The target is the endoribonuclease YbeY from the Patescibacteria group.

Target sequence: MRIEFYYLPKSINLDFLKKVIGIVLREEKKIDSEINVIFLSKRQIEKLNFNYRKKQESTDVLSFKADNQFSTEDRNYLGELVVCFPYIKDNAKQFEQSLKKELASVLIHGVLHLLGYNHEIRGKDSKIMMAKQEKYLLII

Starting minibinder sequence: SKKSEIMFQLFLAYHRAVKKGKKFTIKSLEEAELGKKAIDIIYLSAKEDKETSKESLKDAKKLRDKFNEVLKEQGIKLN

Predicted structure:
């Protein structure tokens, strides 16, 4: 697997991020996958995309699947995860949850979206995604 | 807004192209303006942020410098 991190905040443990994403990819039998993880500040997110917080989802990750327009010739490239660490910190405080657990939850959710799962569509796929998120969070 | 979504998408497309060593072609003056704005937001905000590591700032600067080279290569001049 090839997981690249850009603009990683000084306070985040890189090995933990690799562990979380690695567990999901291994359990999903996608161990040869490539993902770019891009960290942006609140200010950068606000200036680039005011719609970040308007989604019905409560996650603080945006998933951008690779497609023909943005894809390289690498068939194992899944796409990008855009993460706002300050929002994750705020949510951990609001829900009285550890920062580590909130970060893991966000990353698991984002990777499942890159793999094609979708919780916005009601039915079997939504239930499957939620069950996988719960399962993988327990393994960590 | 739609403009903000376009800026975000242009940033991601450009970042992916640079990482993969692929050529990025700007298709219009509007894309050049929005892309430049997006890249500058990333760089200037990173420069001001105390959480930004030296490596991250170097990467953001390199991304901006390469975007300016693309503008020059395509003969695109921005105010």
């Amino acid at each position: 697997m090839r997981i690249e991190f850009y603009y990683l905040p000084k306070s985040i443990n890189l090995d933990f991020l690799k562990k979380v994403i690695g567990i999901v990819l291994r359990e999903e039998k996608k161990i040869d996958s490539e993902i770019n993880v891009i960290f942006l500040s609140k200010r950068q997110i606000e200036k680039l995309n005011f719609n970040y917080r308007k989604k019905q989802e409560s996650t603080d990750v945006l998933s951008f699947k690779a497609d023909n327009q943005f894809s390289t010739e690498d068939r194992n490239y899944l796409g990008e995860l855009v993460v706002c660490f300050p929002y994750i910190k705020d949510n951990a405080k609001q829900f009285e949850q550890s920062l580590k657990k909130e970060l893991a939850s966000v990353l698991i959710h984002g990777v499942l979206h890159l793999l094609g799962y979708n919780h916005e569509i009601r039915g079997k796929d939504s239930k499957i995604m939620m069950a996988k998120q719960e399962k993988y969070l327990l393994i960590i | 807004s739609k403009k903000s979504e376009i800026m975000f998408q242009l940033f991601l497309a450009y970042h992916r192209a640079v990482k993969k060593g692929k050529k990025f072609t700007i298709k219009s003056l509007e894309e050049a303006e929005l892309g430049k704005k997006a890249i500058d937001i990333i760089y200037l905000s990173a420069k001001e942020d105390k959480e930004t590591s030296k490596e991250s700032l170097k990467d953001a600067k390199k991304l901006r410098d390469k975007f300016n080279e693309v503008l020059k290569e395509q003969g695109i001049k921005l105010n």

All structures and changes in binding described here are computed predictions, not measurements.

The first mutant is K19L/E51W. Binder Lys19, in helix 1, rests against target Tyr6, and binder Glu51, in a loop, hydrogen-bonds to the backbone of target Lys10. The pair is predicted to weaken binding. Leu19 keeps the Tyr6 contact, and Trp51 reaches target Pro9, Leu40 and Ser41 while bonding backbone to backbone with Lys10. Binder Lys20 loses its salt bridge to target Asp74. The added surface brings no net benefit, though either mutation could be responsible.

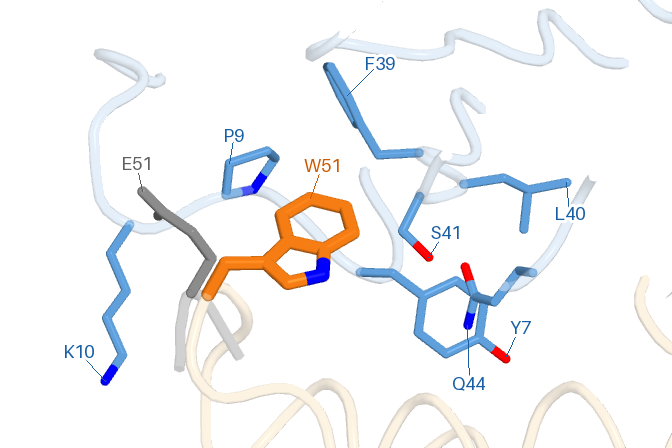
E51W near target Pro9, Lys10, Leu40 and Ser41, with the old side chain gray, the new one orange and target residues blue. The close-ups each come from a single predicted structure, whose polar contacts are dashed; a bond that most other predictions lack is treated as absent in the text.

R16Q changes a helix 1 arginine that lies against target Phe70 and Tyr77 and forms a salt bridge with target Glu80. The modelled interface deteriorates. Gln16 keeps Tyr77 and hydrogen-bonds to target Asn36, but gives up Phe70 and Glu80. A shorter, neutral side chain probably suits this acidic, aromatic patch less well.

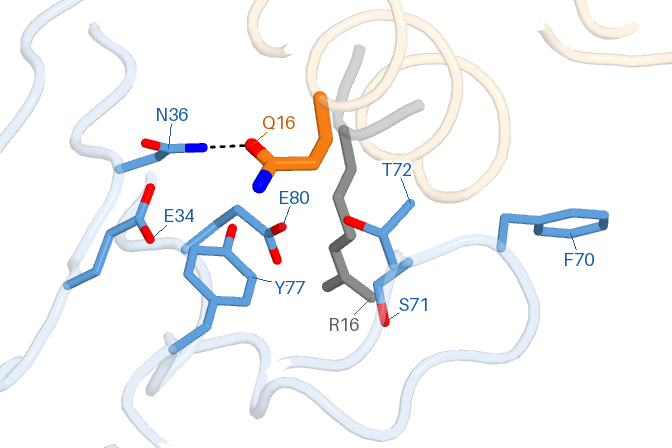
R16Q with target Asn36, Phe70, Tyr77 and Glu80.

Binder Thr52, a loop residue that only grazes target Lys10, is replaced in T52N. The mutation is predicted to destabilize the complex. Asn52 makes faint contact with target Tyr7, Leu8 and Lys10, and binder Gln9 comes away from target Phe64. These small differences offer no clear explanation.

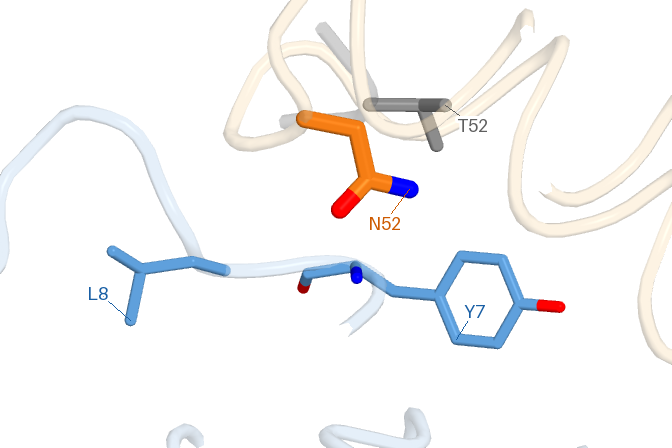
T52N beside target Tyr7 and Leu8.

F8I/K20A alters both ends of helix 1. Binder Phe8 sits among target Leu40, Leu48, Leu62, Phe64 and Val82, while binder Lys20 pairs with target Glu34 and Asp74 but lies near the like charge of target Arg2. Predicted binding is essentially unchanged, and the baseline stays. Ile8 hardly reaches the hydrophobic patch, and Ala20 leaves the target. New contacts from binder Phe11 to target Tyr7 and binder Leu12 to target Ile38 may compensate, as may relief of the repulsion.

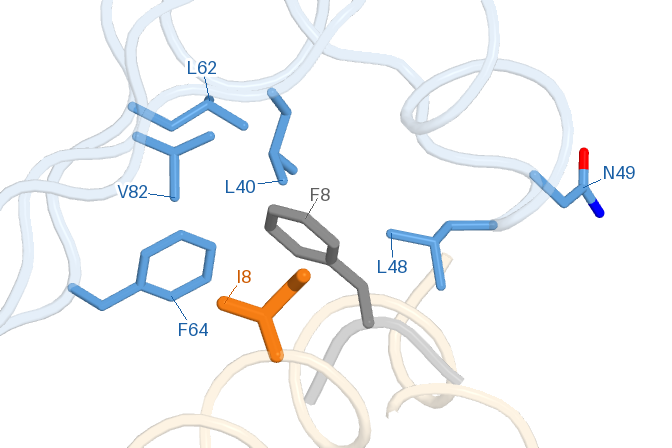
F8I among target Leu40, Leu48, Leu62, Phe64 and Val82.

In helix 2, S45I replaces a serine that touches target Gln44. The modelled interface is about as good as before, and the mutation is not kept. Ile45 extends the contact to target Arg43 and Lys47. A hydrocarbon side chain can lie along these residues but cannot pair with their charges, which may be why it adds little.

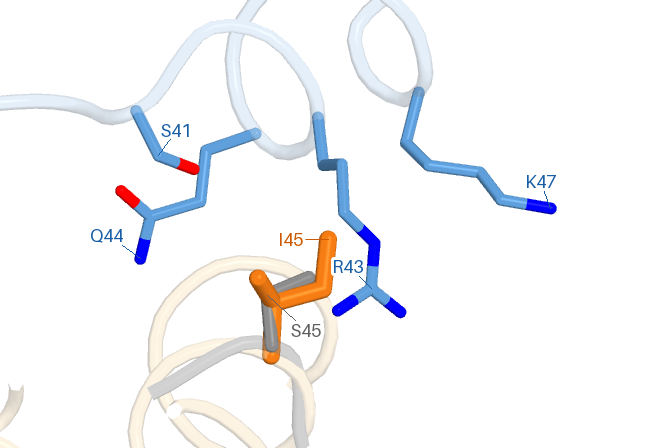
S45I facing target Arg43, Gln44 and Lys47.

K22Q/E51R involves two binder loops, where Lys22 brushes target Glu73 and Glu51 bonds to the backbone of target Lys10. This mutant is expected to be a weaker binder. Gln22 has no lasting contact, Arg51 only skims Lys10, and binder Lys50 loses its own backbone hydrogen bond to that residue. Binder Arg16 also leaves target Phe70. A positive charge beside the target lysine may loosen the loop, but its effect is not isolated.

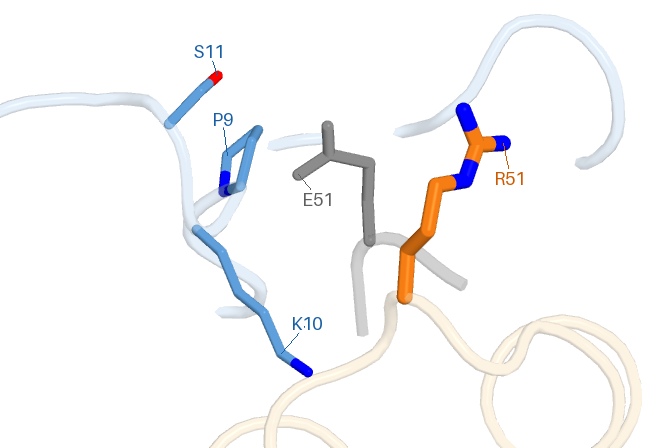
E51R near target Pro9, Lys10 and Ser11.

The same loops change in K22R/K50F/T52S. Binder Lys22 is loosely beside target Glu73, binder Lys50 makes a backbone hydrogen bond to target Lys10, and binder Thr52 grazes that lysine. The modelled interface deteriorates. Arg22 gains a salt bridge to target Asp74, but Phe50 and Ser52 disengage and the binder shifts. Helix 1 gains contacts around target Phe70, while binder Phe8 loses target Leu40 and Val82 and binder Phe11 loses target Ile38. The lost hydrophobic packing plausibly outweighs the new ion pair.

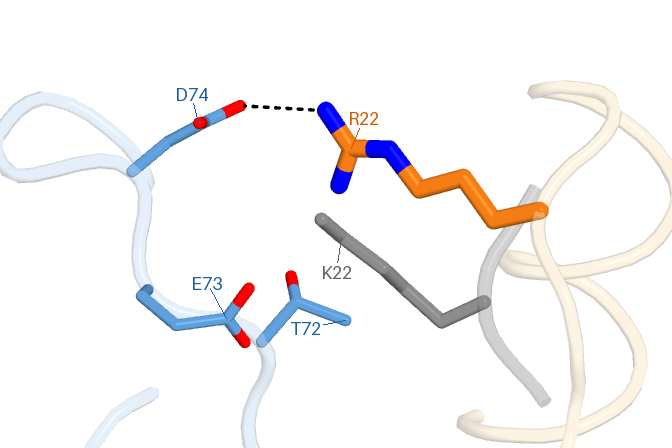
K22R with target Thr72, Glu73 and Asp74.

F8M/S56N changes binder Phe8, in the hydrophobic patch around target Leu40 and Phe64, and binder Ser56, which meets target Tyr7 from helix 3. The combination is predicted to strengthen binding and becomes the baseline. Met8 keeps target Leu40, Leu48, Phe64 and Val82 but not Leu62, and Asn56 stays on Tyr7. Binder Gln9 and Leu10 now reach target Phe70, while binder Phe11 and His15 leave target Ile38. Flexible methionine may let the helix settle more comfortably, although Asn56 could equally supply the gain.

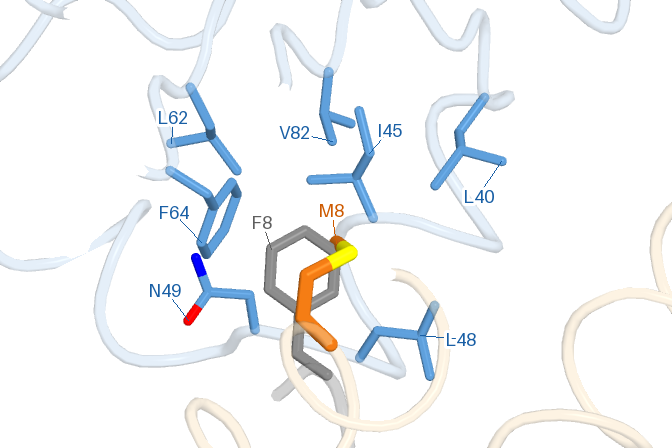
F8M among target Leu40, Leu48, Leu62, Phe64 and Val82.

Next comes A38H/E48M/A60V. In helix 2, binder Ala38 lightly touches target Leu48 and binder Glu48 forms a salt bridge with target Arg43; in helix 3, binder Ala60 just reaches target Tyr7. The mutant is predicted to destabilize the complex severely. His38 contacts target Lys47 and Leu48, bonding to the Lys47 backbone, and Val60 sits against Tyr7. However, Met48 makes no contact, and binder Met8 loses target Leu40. The missing salt bridge and displacement by the bulkier residues are both plausible causes.

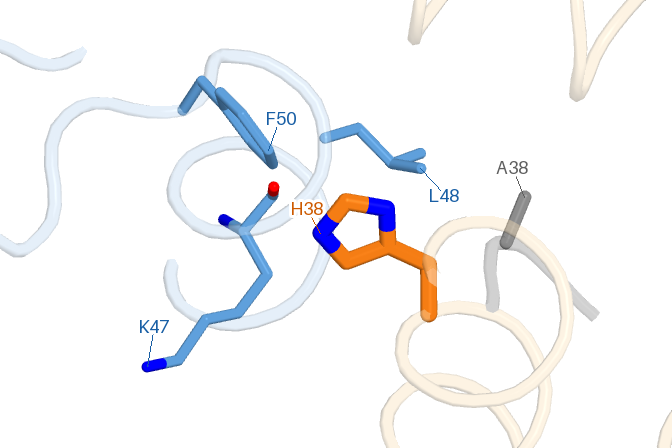
A38H beside target Lys47, Leu48 and Phe50.

In S4L/I42A/A60S, the original binder residues are Ser4, against target Asn49 and Phe50; Ile42, against target Leu40, Gln44 and Leu48; and Ala60, at the edge of target Tyr7. A much weaker binder is expected. Leu4 moves to target Asn51, Ser60 remains marginal, and Ala42 keeps only the backbone hydrogen bond to Gln44. Binder Met7 and Met8 also lose target Leu48 and Leu40, respectively. Removing the isoleucine probably hollows out the hydrophobic center, though the other mutations may contribute.

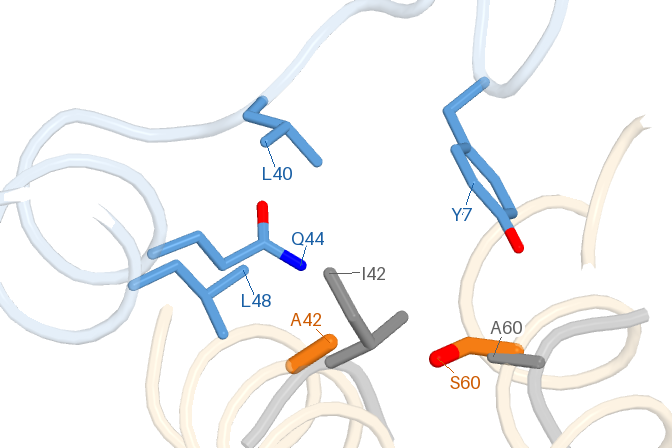
I42A and A60S with target Tyr7, Leu40, Gln44 and Leu48.

S1Y/S4V/Q9L covers the binder's N-terminal end. Ser1 makes a backbone hydrogen bond to target Asn51, Ser4 touches target Asn49 and Phe50, and Gln9 lies against target Phe64, Asn68 and Phe70. There is no appreciable change in predicted binding, so the baseline stands. Tyr1 is disengaged, Val4 keeps only Asn49, and Leu9 has the same partners as the glutamine. This edge appears tolerant, unless opposing effects cancel.

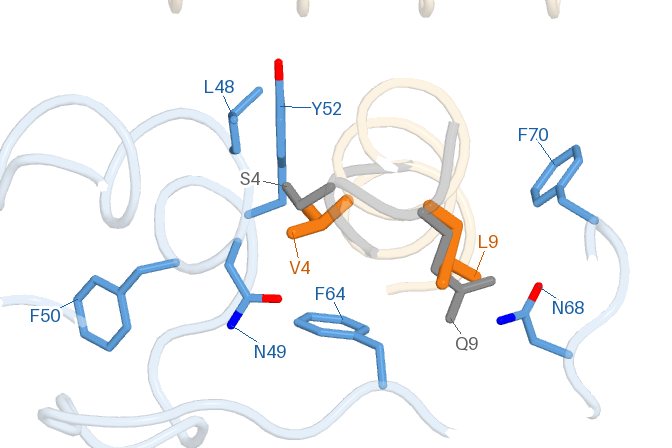
Q9L and S4V with target Asn49, Phe50, Phe64, Asn68 and Phe70.

I42K replaces only the helix 2 isoleucine that contacts target Leu40, Gln44 and Leu48. It is predicted to weaken binding. Lys42 retains Leu40 and Gln44, including the backbone hydrogen bond, and reaches target Tyr7, but loses Leu48. Lysine's chain provides some packing, yet its charge is likely unwelcome beside the leucines. Together with the alanine mutant, this suggests a need for hydrophobic bulk here.

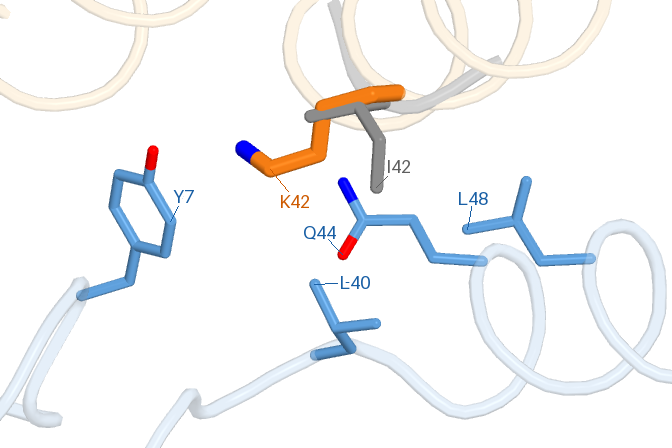
I42K among target Tyr7, Leu40, Gln44 and Leu48.

R16K revisits binder Arg16, which in this baseline bonds to the backbone of target Phe70, lies on target Tyr77 and pairs with target Glu80. The modelled interface holds roughly level, and arginine is retained. Lys16 keeps only Tyr77, so that particular salt bridge seems dispensable. Since glutamine fares worse on the earlier baseline, a long, positive side chain near the acidic surface may matter more than any exact pairing.

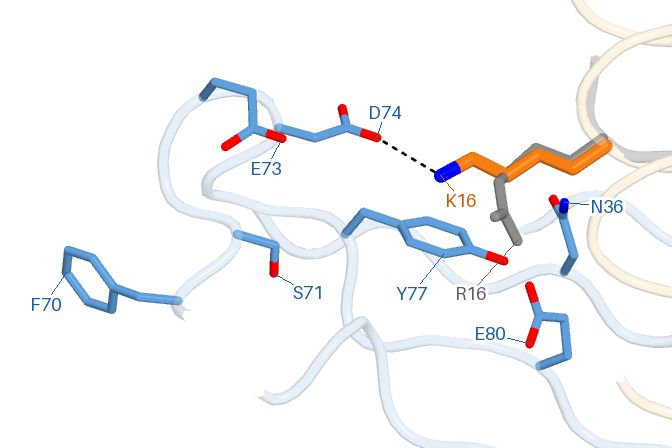
R16K with target Phe70, Asp74, Tyr77 and Glu80.

Y14F/S45D/N68D changes one residue in each binder helix. Tyr14 and Asn68 have no persistent contact with the target, while Ser45 touches target Gln44. The modelled interface improves, and all three mutations enter the baseline. Asp45 forms salt bridges with target Arg43 and Lys47 and a hydrogen bond with target Ser41, and binder Phe11 and His15 regain target Ile38. Phe14 and Asp68 stay off the interface. Charge pairing, which isoleucine could not offer at position 45, is the likeliest explanation, although Asp45 is not tested alone.

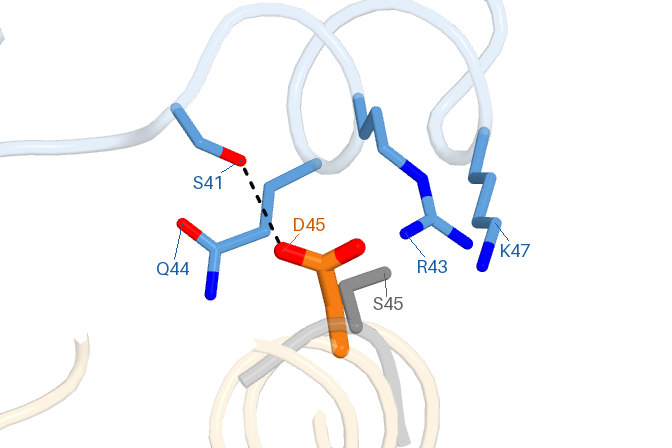
S45D with target Ser41, Arg43, Gln44 and Lys47.

Binder His15 sits against target Tyr6 and Ile38, and H15Y gives it a larger ring. The mutation is predicted to destabilize the complex. Tyr15 keeps both partners and adds target Tyr7, so the contacts do not account for the result. The site may simply accommodate the smaller ring more easily.

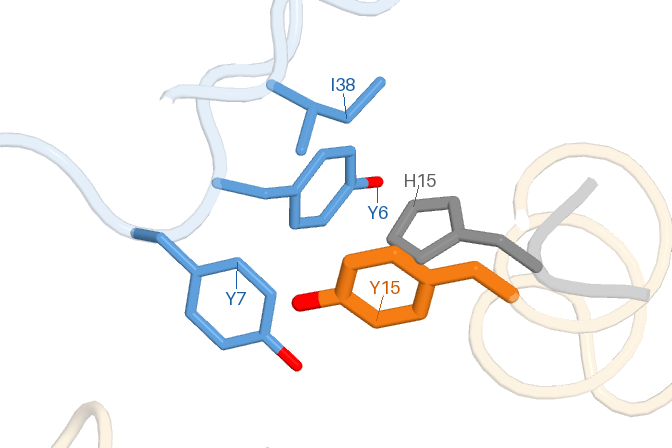
H15Y against target Tyr6, Tyr7 and Ile38.

K20H replaces the binder lysine that now pairs with target Glu34 and touches target Tyr77. This mutant is expected to be a stronger binder and becomes the baseline. His20 hydrogen-bonds to Glu34 and lies against it, Tyr77 and target Phe70, while binder Arg16 fits more closely against target Glu80. The imidazole seems to serve both the carboxylate and the aromatic rings, whereas the earlier alanine reaches neither.

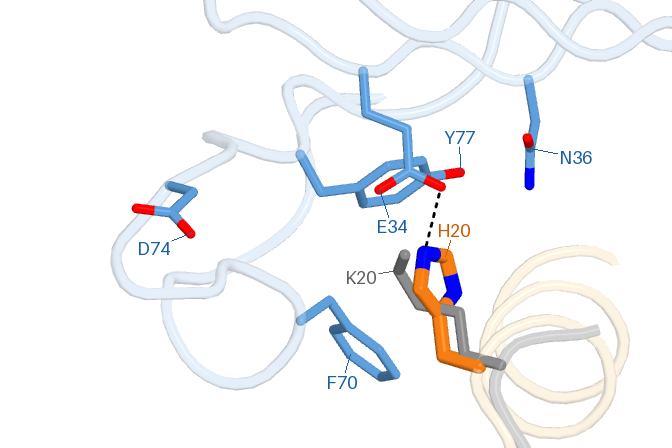
K20H with target Glu34, Phe70 and Tyr77.

In K22D/E48W, binder Lys22 starts out against target Phe70, and binder Glu48 in its salt bridge with target Arg43. The modelled interface deteriorates. Asp22 only brushes Phe70 and target Arg75, Trp48 finds no partner, and binder His20 loses its packing against target Glu34 and Phe70. As with methionine at position 48, loss of the acid may be costly, but neither mutant separates that effect from the others.

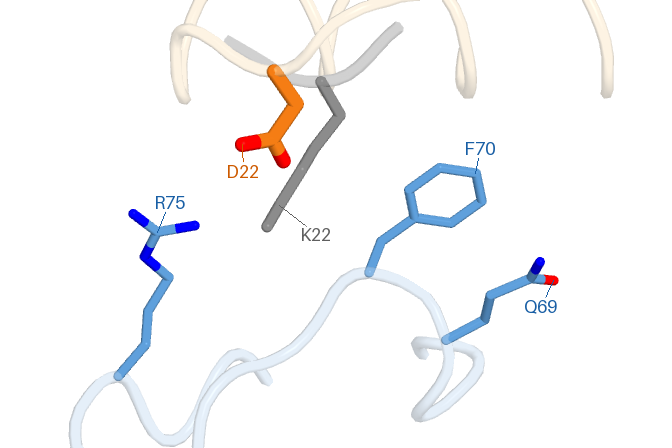
K22D near target Gln69, Phe70 and Arg75.

A60L enlarges the helix 3 alanine that now rests on target Tyr7. Predicted binding stays about the same, and the mutation is not adopted. Leu60 keeps Tyr7 and binder His15 gains a hydrogen bond to it, but binder Asp59 loses Tyr7 and binder Phe11 loses target Ile38. The extra bulk seems to exchange one set of contacts for another. It also suggests that size at this position is not what hurts the earlier valine mutant.

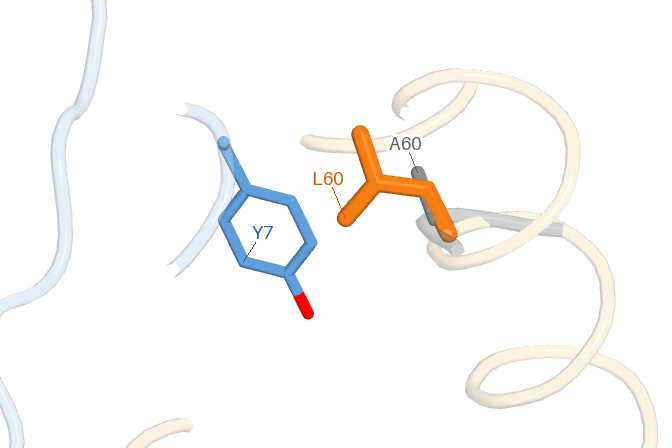
A60L beside target Tyr7.

The best design carries F8M/Y14F/K20H/S45D/S56N/N68D. It has a confidently modelled interface and is expected to be a much stronger binder than the starting design.

Final sequence: SKKSEIMMQLFLAFHRAVKHGKKFTIKSLEEAELGKKAIDIIYLDAKEDKETSKENLKDAKKLRDKFDEVLKEQGIKLN

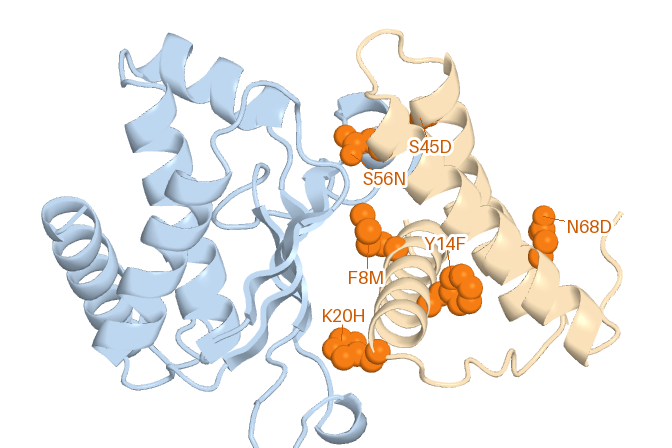
The final complex, with the target pale blue, the binder pale orange and side chains that differ from the start shown as orange spheres.

The predictions favor a hydrophobic center in which binder Met8, Phe11, Leu12, Ile41 and Ile42 cover target Ile38, Leu40, Leu48, Phe64 and Val82. Position 42 does best with its branched, nonpolar side chain. Beside this center, histidine is preferred to tyrosine at binder position 15, against target Tyr6 and Ile38. The target's acidic and aromatic patch of Glu34, Phe70, Tyr77 and Glu80 favors arginine or lysine at binder position 16 and histidine at 20. Its basic patch around Arg43 and Lys47 appears to favor acids at binder positions 45 and 48, although that evidence comes from combined mutations. Binder Asn56, Asp59 and Ala60 cover target Tyr7, with Asn56 also bonding to the backbone of target Leu8.

The same predictions argue against shrinking or charging binder position 42 and against neutral glutamine at 16. They also advise caution with binder Lys22 and the loop at positions 50 to 52, where every mutant tried is predicted to weaken binding. Larger side chains that merely touch more of the target bring no predicted gain here, whereas those that match its local charge and hydrogen-bonding groups tend to fare better.